Fitting a minibinder to the ATP synthase epsilon chain

The target was the epsilon chain of ATP synthase from Alphaproteobacteria, a small subunit of the enzyme's central stalk.

Target sequence: MSDLIKINIVTPLELLKSKETKMSVLPGSEGDLGVMSRHTPLMTLLNRGVIKLFDENNSLSDKIAVDGGVADISEEGITVLSERAEIIGSNSSNKQILEEKINDLNLKLKKPEIAEDKTLKDELEFLNFVLEKSN

The binder was a helical miniprotein of 90 residues, starting from this sequence: SLKKILKKINKKDKFSRKNFNIIKRVLRIVEKIVESDDDLTKEEKRKKSRKLIRQLKKFLRRHFKKNNLDPKVLEEILDYIDKEEKKIIN

A model of the two together, with the target as the first chain:
């Protein structure tokens, strides 16, 4: 308990995840970074990648895909800011929902007036990354 | 707009490229919250923005303190965030 560290993962839409963890592995711009309680304070950029959370039993408890971002590591915990993030679920229902979103975006991007929308293209690219990491 | 604020930050500060990139990403997240003008009611937008904006401001204050960055620039960024948050509410 005393060796847990809190992580908050924030997007423009929501506080996506807030959890006490024994360790968080972050996709830092200079390589994967494992963060436990009492880690030296640090601010760093994140790559597109997967944040892995480990519970007090050292078991992988959560995977969260992020599309780049910023991490602030302090004595108070870890704050991750990202423009896009998705919780990676392991069950077939979550995969089906993700595939439906991808199909919807593909249909929208087939329309000529939307085909050049960079925001939608970036979202589609990220969701494909999430799907890849769900396998 | 966000581009104006970023030009002002570049002009006034002695930021490393890393610090500038961090500020740029935080401001882009603020812009995305403000630009979220979907079908939500005024109260739904307020609830959506309030906690996230608070966390973003806390992050910015800590970043400026840790890196000994110009507090007048921080004040301008926080003022921008306040003005844009009011647009979400109104």
């Amino acid at each position: 308990m005393s060796d847990l560290i809190k992580i908050n993962i924030v997007t423009p839409l929501e506080l996506l995840k807030s959890k006490e963890t024994k360790m968080s592995v972050l996709p830092g711009s200079e390589g994967d970074l494992g963060v436990m309680s009492r880690h030296t304070p640090l601010m760093t950029l994140l790559n597109r990648g997967v944040i892995k959370l480990f519970d007090e039993n050292n078991s992988l408890s959560d995977k969260i895909a992020v599309d780049g971002g910023v991490a602030d590591i302090s004595e108070e915990g870890i704050t991750v800011l990202s423009e896009r993030a998705e919780i990676i679920g392991s069950n077939s229902s979550n995969k089906q929902i993700l595939e439906e979103k991808i199909n919807d975006l593909n249909l929208k991007l087939k329309k000529p007036e939307i085909a050049e929308d960079k925001t939608l293209k970036d979202e589609l690219e990220f969701l494909n990354f999430v799907l890849e990491k769900s396998n | 707009s966000l581009k104006k604020i970023l030009k002002k930050i570049n002009k006034k500060d002695k930021f490393s490229r890393k610090n500038f990139n961090i500020i740029k990403r935080v401001l882009r997240i603020v812009e995305k919250i403000v630009e979220s003008d979907d079908d939500l009611t005024k109260e739904e937008k307020r609830k959506k923005s309030r906690k996230l904006i608070r966390q973003l401001k806390k992050f910015l204050r800590r970043h400026f303190k840790k890196n000994n960055l110009d507090p007048k620039v921080l004040e301008e960024i926080l003022d921008y965030i306040d003005k844009e948050e009011k647009k979400i509410i109104n």

The site on the target combined strand residues (Val10, Thr11, Met43, Thr44, Leu45, Gly69, Val70, Asp72, Leu81 and Ser82) with loop residues (Pro12, Leu13, Glu30, Pro41 and Glu83). All structures and binding effects here were predicted by computer, with no laboratory measurements behind them.

In each round, a script made replacements in the parent sequence, meaning the best design up to that point. The starting binder could not be placed on the target with any confidence.

Round 1 combined Lys58→Tyr and Arg62→Lys in the binder's third helix, and the result was a predicted loss. One positive charge gave way to an aromatic ring and another moved onto a different side chain, but neither version had a reliable pose to explain the difference.

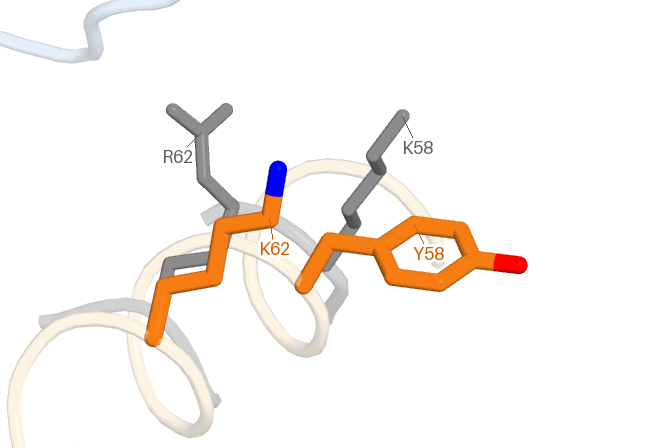
Lys58→Tyr and Arg62→Lys, with the old binder laid onto the new pose, old side chains in gray and new ones in orange; target residues, blue in these close-ups, are too distant to appear here. In every panel, a dashed line is a polar contact in that particular model; the text counts only contacts that most of the models share.

With Phe59→Arg and Lys66→Gln in round 2, the modelled interface deteriorated. Both lay in the third helix, where a hydrophobic ring became a charged group and a lysine became neutral. The binder's position remained uncertain.

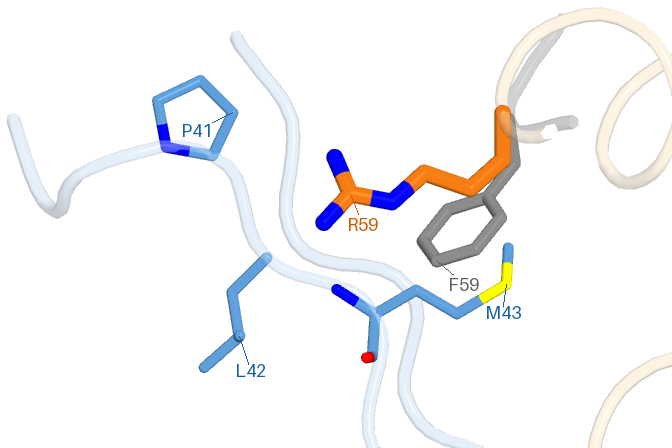
Phe59→Arg near target Pro41, Leu42 and Met43, with the old binder superimposed on the new pose.

Round 3 paired Lys18→Arg in the second helix with Lys66→Phe in the third, for a predicted loss. Keeping the charge at 18 while adding a hydrophobic ring at 66 did not settle the binder onto the target.

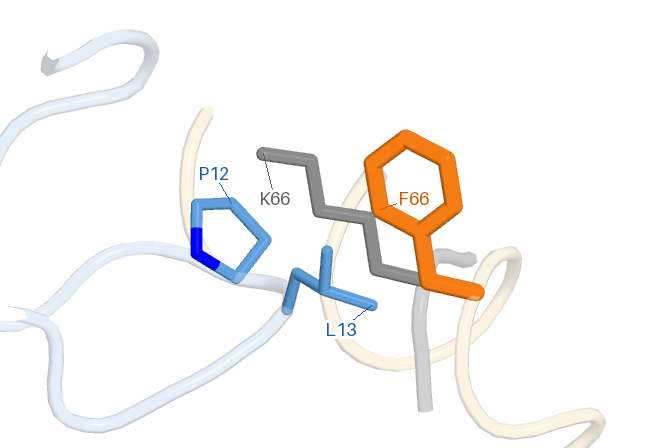
Lys66→Phe beside target Pro12 and Leu13, with the old binder overlaid on the new pose.

Lys18→Glu and Arg62→Phe also brought a predicted loss in round 4. Reversing one charge and removing another made this very basic binder less positive, yet no dependable binding mode emerged.

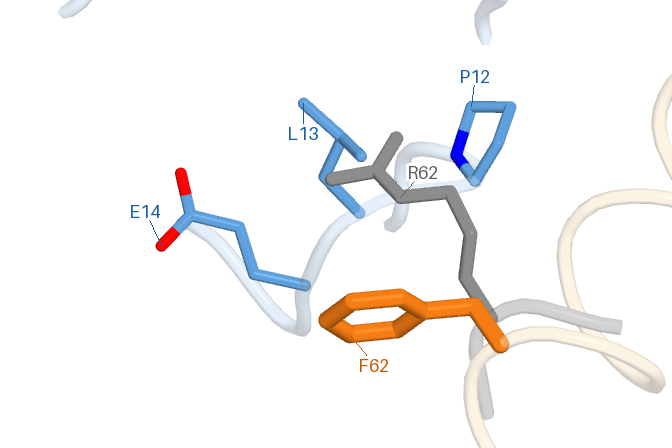
Arg62→Phe with target Pro12, Leu13 and Glu14, the old binder aligned to the new pose.

In round 5, Arg28→Thr and Arg62→Tyr made the modelled interface deteriorate. The second and third helices each gave up an arginine. Threonine is also a poor helix former, though without a trustworthy pose the cause stayed open.

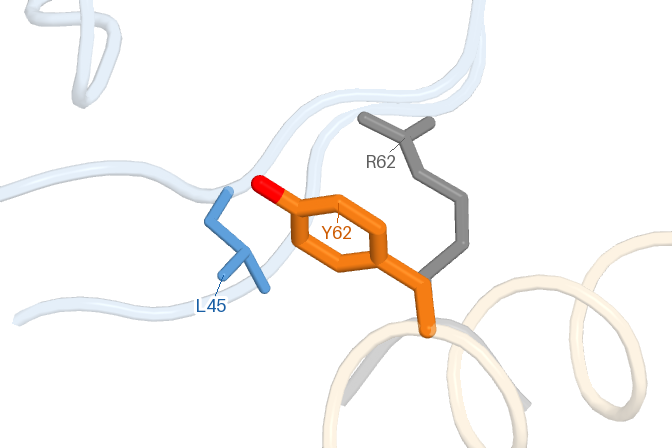
Arg62→Tyr near target Leu45, with the old binder laid onto the new pose.

Round 6 tried Lys32→Tyr in the second helix and Lys48→Val in the third, and a predicted loss followed. Two flexible, charged side chains became more hydrophobic, but the added nonpolar surface found no clear partner.

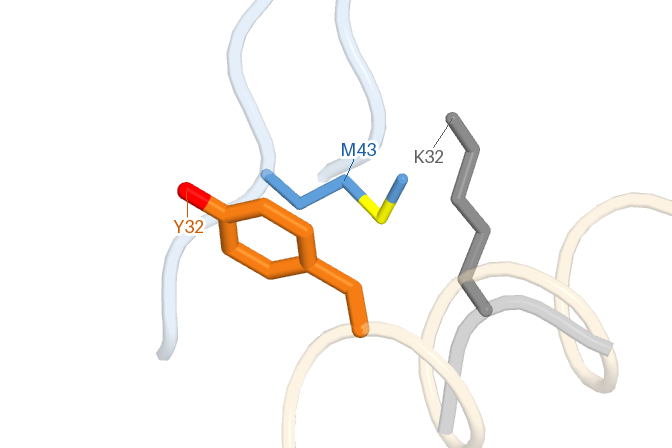
Lys32→Tyr near target Met43, with the old binder superimposed on the new pose.

The modelled interface deteriorated with round 7's Ile29→Pro and Phe59→Gln. Proline lacks the backbone hydrogen that a helix needs and may have disturbed the second helix, while glutamine took a hydrophobic ring off the third. The pose was still unresolved.

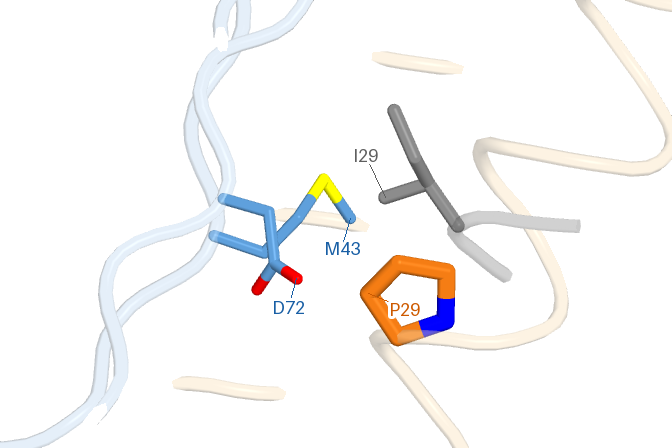
Ile29→Pro with target Met43 and Asp72, the old binder overlaid on the new pose.

Round 8 put Lys51→Arg together with Phe59→Gln, both in the third helix, and gave a predicted loss. Here the glutamine's companion was a conservative replacement, which cast some suspicion on losing the ring at 59, although there were no reliable contacts to confirm it.

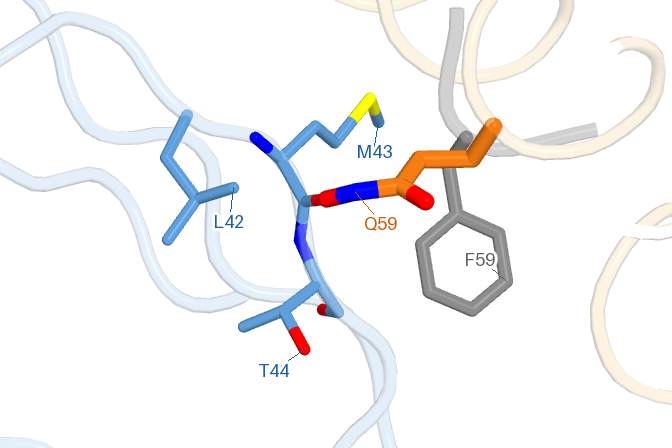
Phe59→Gln beside target Leu42, Met43 and Thr44, with the old binder aligned to the new pose.

Lys32→Gln and Arg62→Tyr, in round 9, produced a predicted loss. Removing a positive charge from each of the two middle helices left the binder without a convincing position.

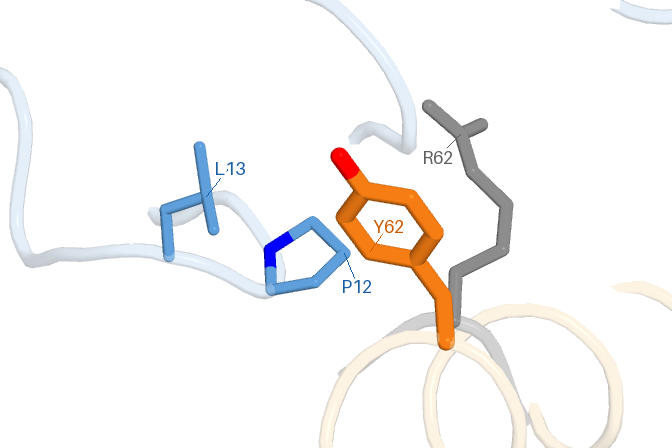
Arg62→Tyr near target Pro12 and Leu13, with the old binder laid onto the new pose.

For round 10 the replacements were Lys18→Leu and Leu56→Met, and the modelled interface deteriorated. The second helix gained a hydrophobic side chain and the third a more flexible one. No firm pose showed which mattered.

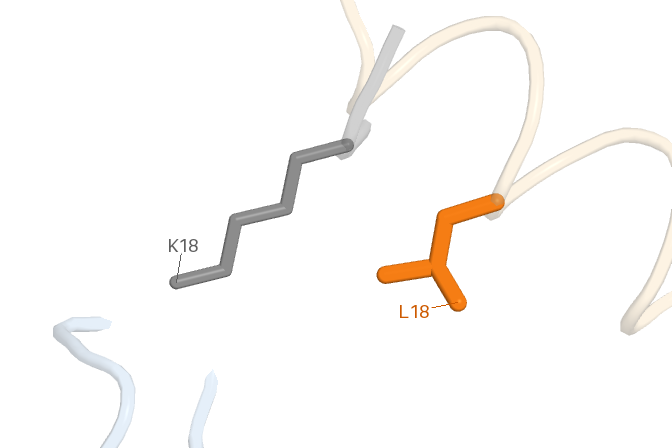
Lys18→Leu, with the old binder superimposed on the new pose and no target residue near enough to draw.

Round 11 introduced Lys51→Leu and Arg62→Met, at a predicted loss. Both new side chains suit a helix, but swapping charge for nonpolar surface along the third helix did not anchor it. The starting design was still the parent sequence.

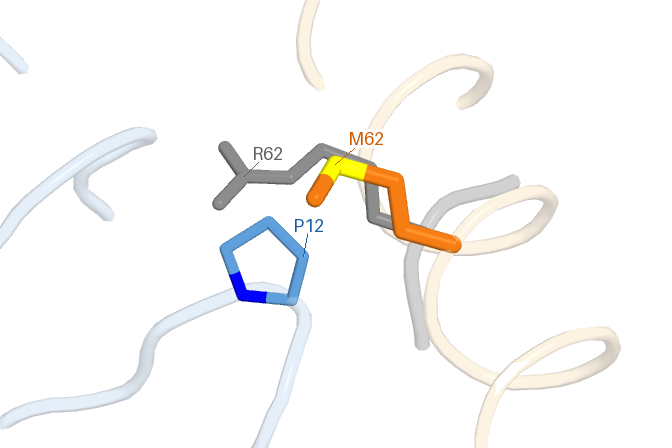
Arg62→Met near target Pro12, with the old binder overlaid on the new pose.

In round 12, Ile33→Val and Phe59→Tyr improved the modelled interface. The binder now had a confident pose, with Val33 of its second helix resting against target Pro12 and Tyr59 of its third against target Met43. Valine offers a compact nonpolar surface for a proline ring. Tyrosine, unlike the arginine and glutamine tried at 59, kept an aromatic face, which pairs well with methionine. Since phenylalanine has that face too, the ring alone could not explain the gain, and neither replacement was tested separately. Both entered the parent sequence.

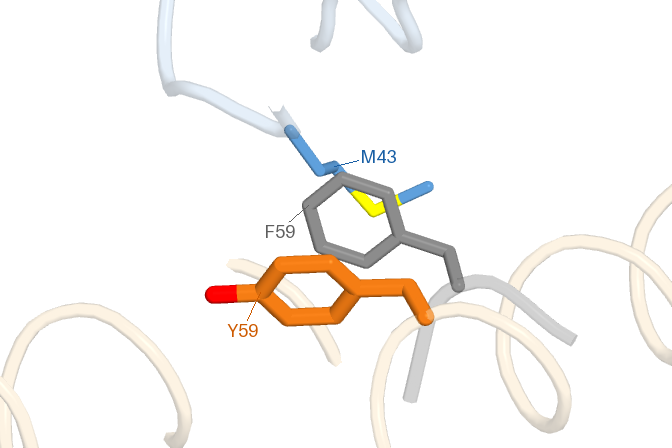
Phe59→Tyr against target Met43, with the old binder aligned to the new pose.

Round 13 combined Arg28→Lys with Arg62→Tyr, and the predicted loss was large. In the parent sequence, Arg28 had lain against target Glu83 and formed a salt bridge with it, while Arg62 only grazed target Pro41 and Asp72. After the replacements, the pose as a whole became uncertain. Lysine keeps the charge but lacks arginine's broad, flat hydrogen-bonding group, so it may have held Glu83 less well. Tyrosine at 62 had appeared only in losing pairs and could equally have been responsible. Both arginines stayed.

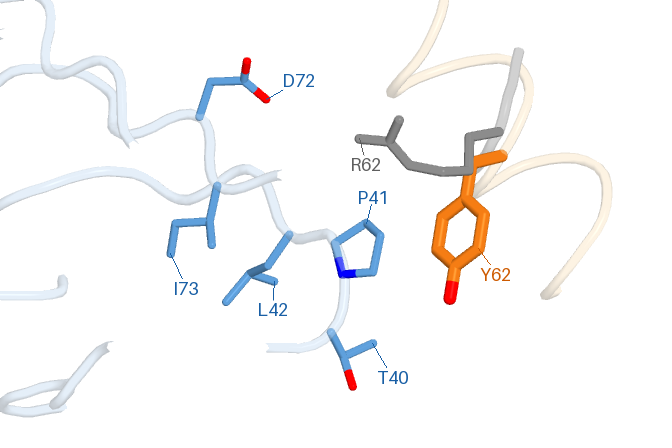
Arg62→Tyr among target Thr40, Pro41, Leu42, Asp72 and Ile73.

Round 14 made the single replacement Ile29→Phe, and the modelled interface improved greatly. From the second helix, isoleucine had touched target Leu81 and Ser82. Phenylalanine kept those contacts and also reached Val10, Thr11 and Pro12, so its larger ring probably filled a mostly nonpolar patch that isoleucine had only partly covered.

The effects spread beyond that position. Binder Lys14 gained a salt bridge with target Glu30, while binder Arg25 stopped packing against target Gly69 and binder Lys48 lost a hydrogen bond to the backbone of target Thr11. Phe29 was carried forward.

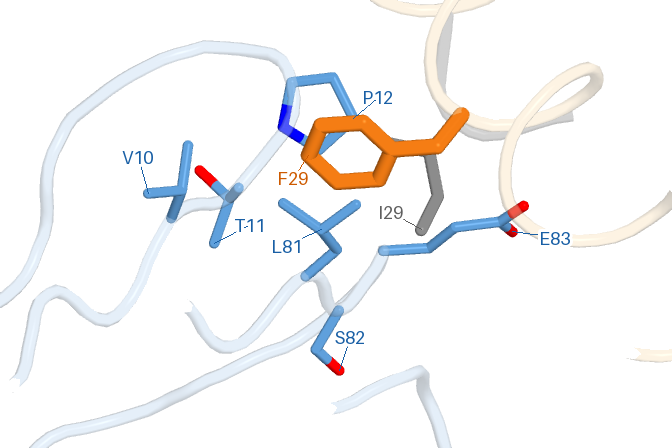
Ile29→Phe surrounded by target Val10, Thr11, Pro12, Leu81, Ser82 and Glu83.

Arg25→Gln and Gln55→Asn delivered a predicted gain in round 15. Arg25, in the second helix, had hydrogen-bonded to the backbone of target Gly69 and leaned on Val70. Glutamine gave up that bond but packed against both Leu45 and Val70, and a shorter, neutral side chain may have sat more comfortably beside these hydrophobic residues. In the third helix, Gln55 had brushed target Met43, Asp72 and Thr79, whereas asparagine brushed only the first two. Binder Arg28 also regained its packing against target Glu83. The individual contributions could not be separated, and both replacements joined the parent sequence.

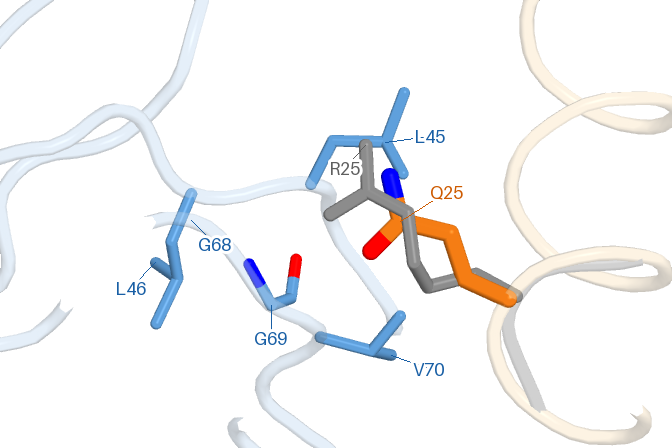
Arg25→Gln with target Leu45, Leu46, Gly68, Gly69 and Val70.

In round 16, Glu76→Ile and Ile89→Leu caused the modelled interface to deteriorate sharply. Both positions were in the fourth helix, and neither touched the target consistently before or after, so the contacts did not explain the result. Replacing a charged glutamate with a branched hydrophobic residue might have affected the binder's own fold, but that was only a possibility. The pair was discarded.

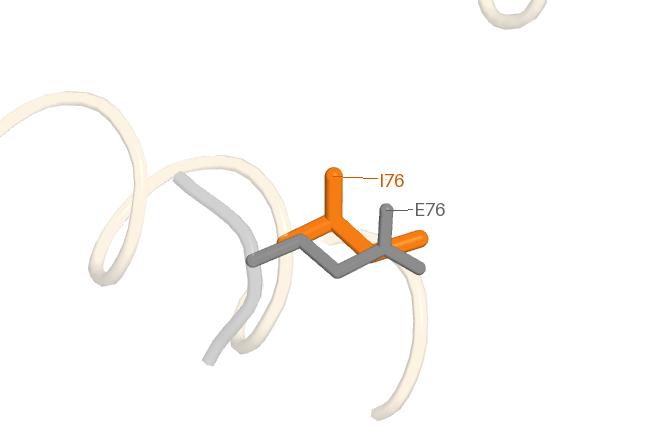
Glu76→Ile, with no target residue close enough to be shown.

Round 17 tested Glu35→Asn in the second helix and His63→Ala in the third, with a predicted loss. Neither the old nor the new side chains made lasting contact with the target. Binder Lys32 did gain a salt bridge with target Glu83, a reminder that an attractive new contact need not mean a better design. The contacts left the loss unexplained, and the parent sequence was kept.

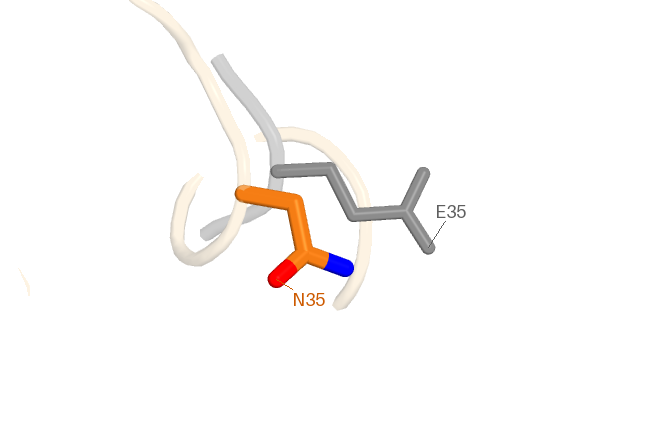
Glu35→Asn, with no target residue within drawing range.

The best design overall came from round 15 and carried Arg25→Gln, Ile29→Phe, Ile33→Val, Gln55→Asn and Phe59→Tyr. It had a confident pose and represented a large predicted gain over the start.

Final sequence: SLKKILKKINKKDKFSRKNFNIIKQVLRFVEKVVESDDDLTKEEKRKKSRKLIRNLKKYLRRHFKKNNLDPKVLEEILDYIDKEEKKIIN

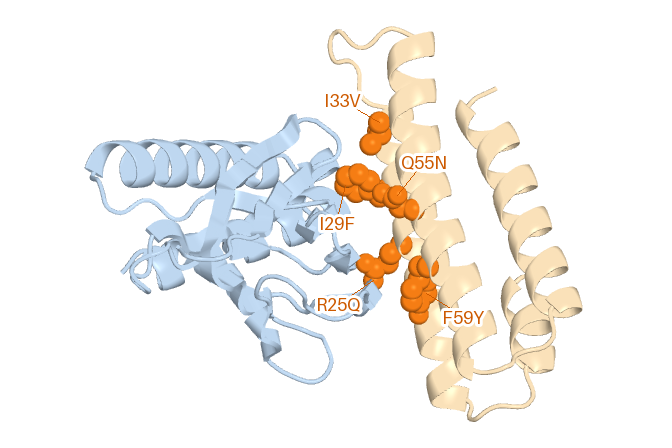
The whole final complex, with the target in pale blue, the binder in pale orange and side chains that differ from the start as orange spheres.

Against this target, the predictions favored a binder whose second helix covered the mostly hydrophobic site. The clearest preference was for a large aromatic side chain at binder position 29, spanning target Val10, Thr11, Pro12, Leu81 and Ser82. Around it, the best model had a small nonpolar Val33 on target Pro12, a neutral Gln25 on Leu45 and Val70, and Asn21, Ile22 and Val26 covering the patch formed by Met43, Leu45 and Val70. The third helix supplied Leu52 against target Leu81, an aromatic Tyr59 against Met43 and Arg62 against Pro41.

The predictions also favored positive side chains facing the site's acidic loop residues, with binder Lys14 bridging to target Glu30, Arg28 bridging to Glu83, and Lys32 lying along Pro12 and Glu83. They argued against proline at 29, arginine or glutamine at 59, and replacing the arginines at 28 and 62, although all that evidence came from paired replacements. Nor did they suggest that positions away from the target were free to vary, since both rounds confined to such positions ended in predicted losses.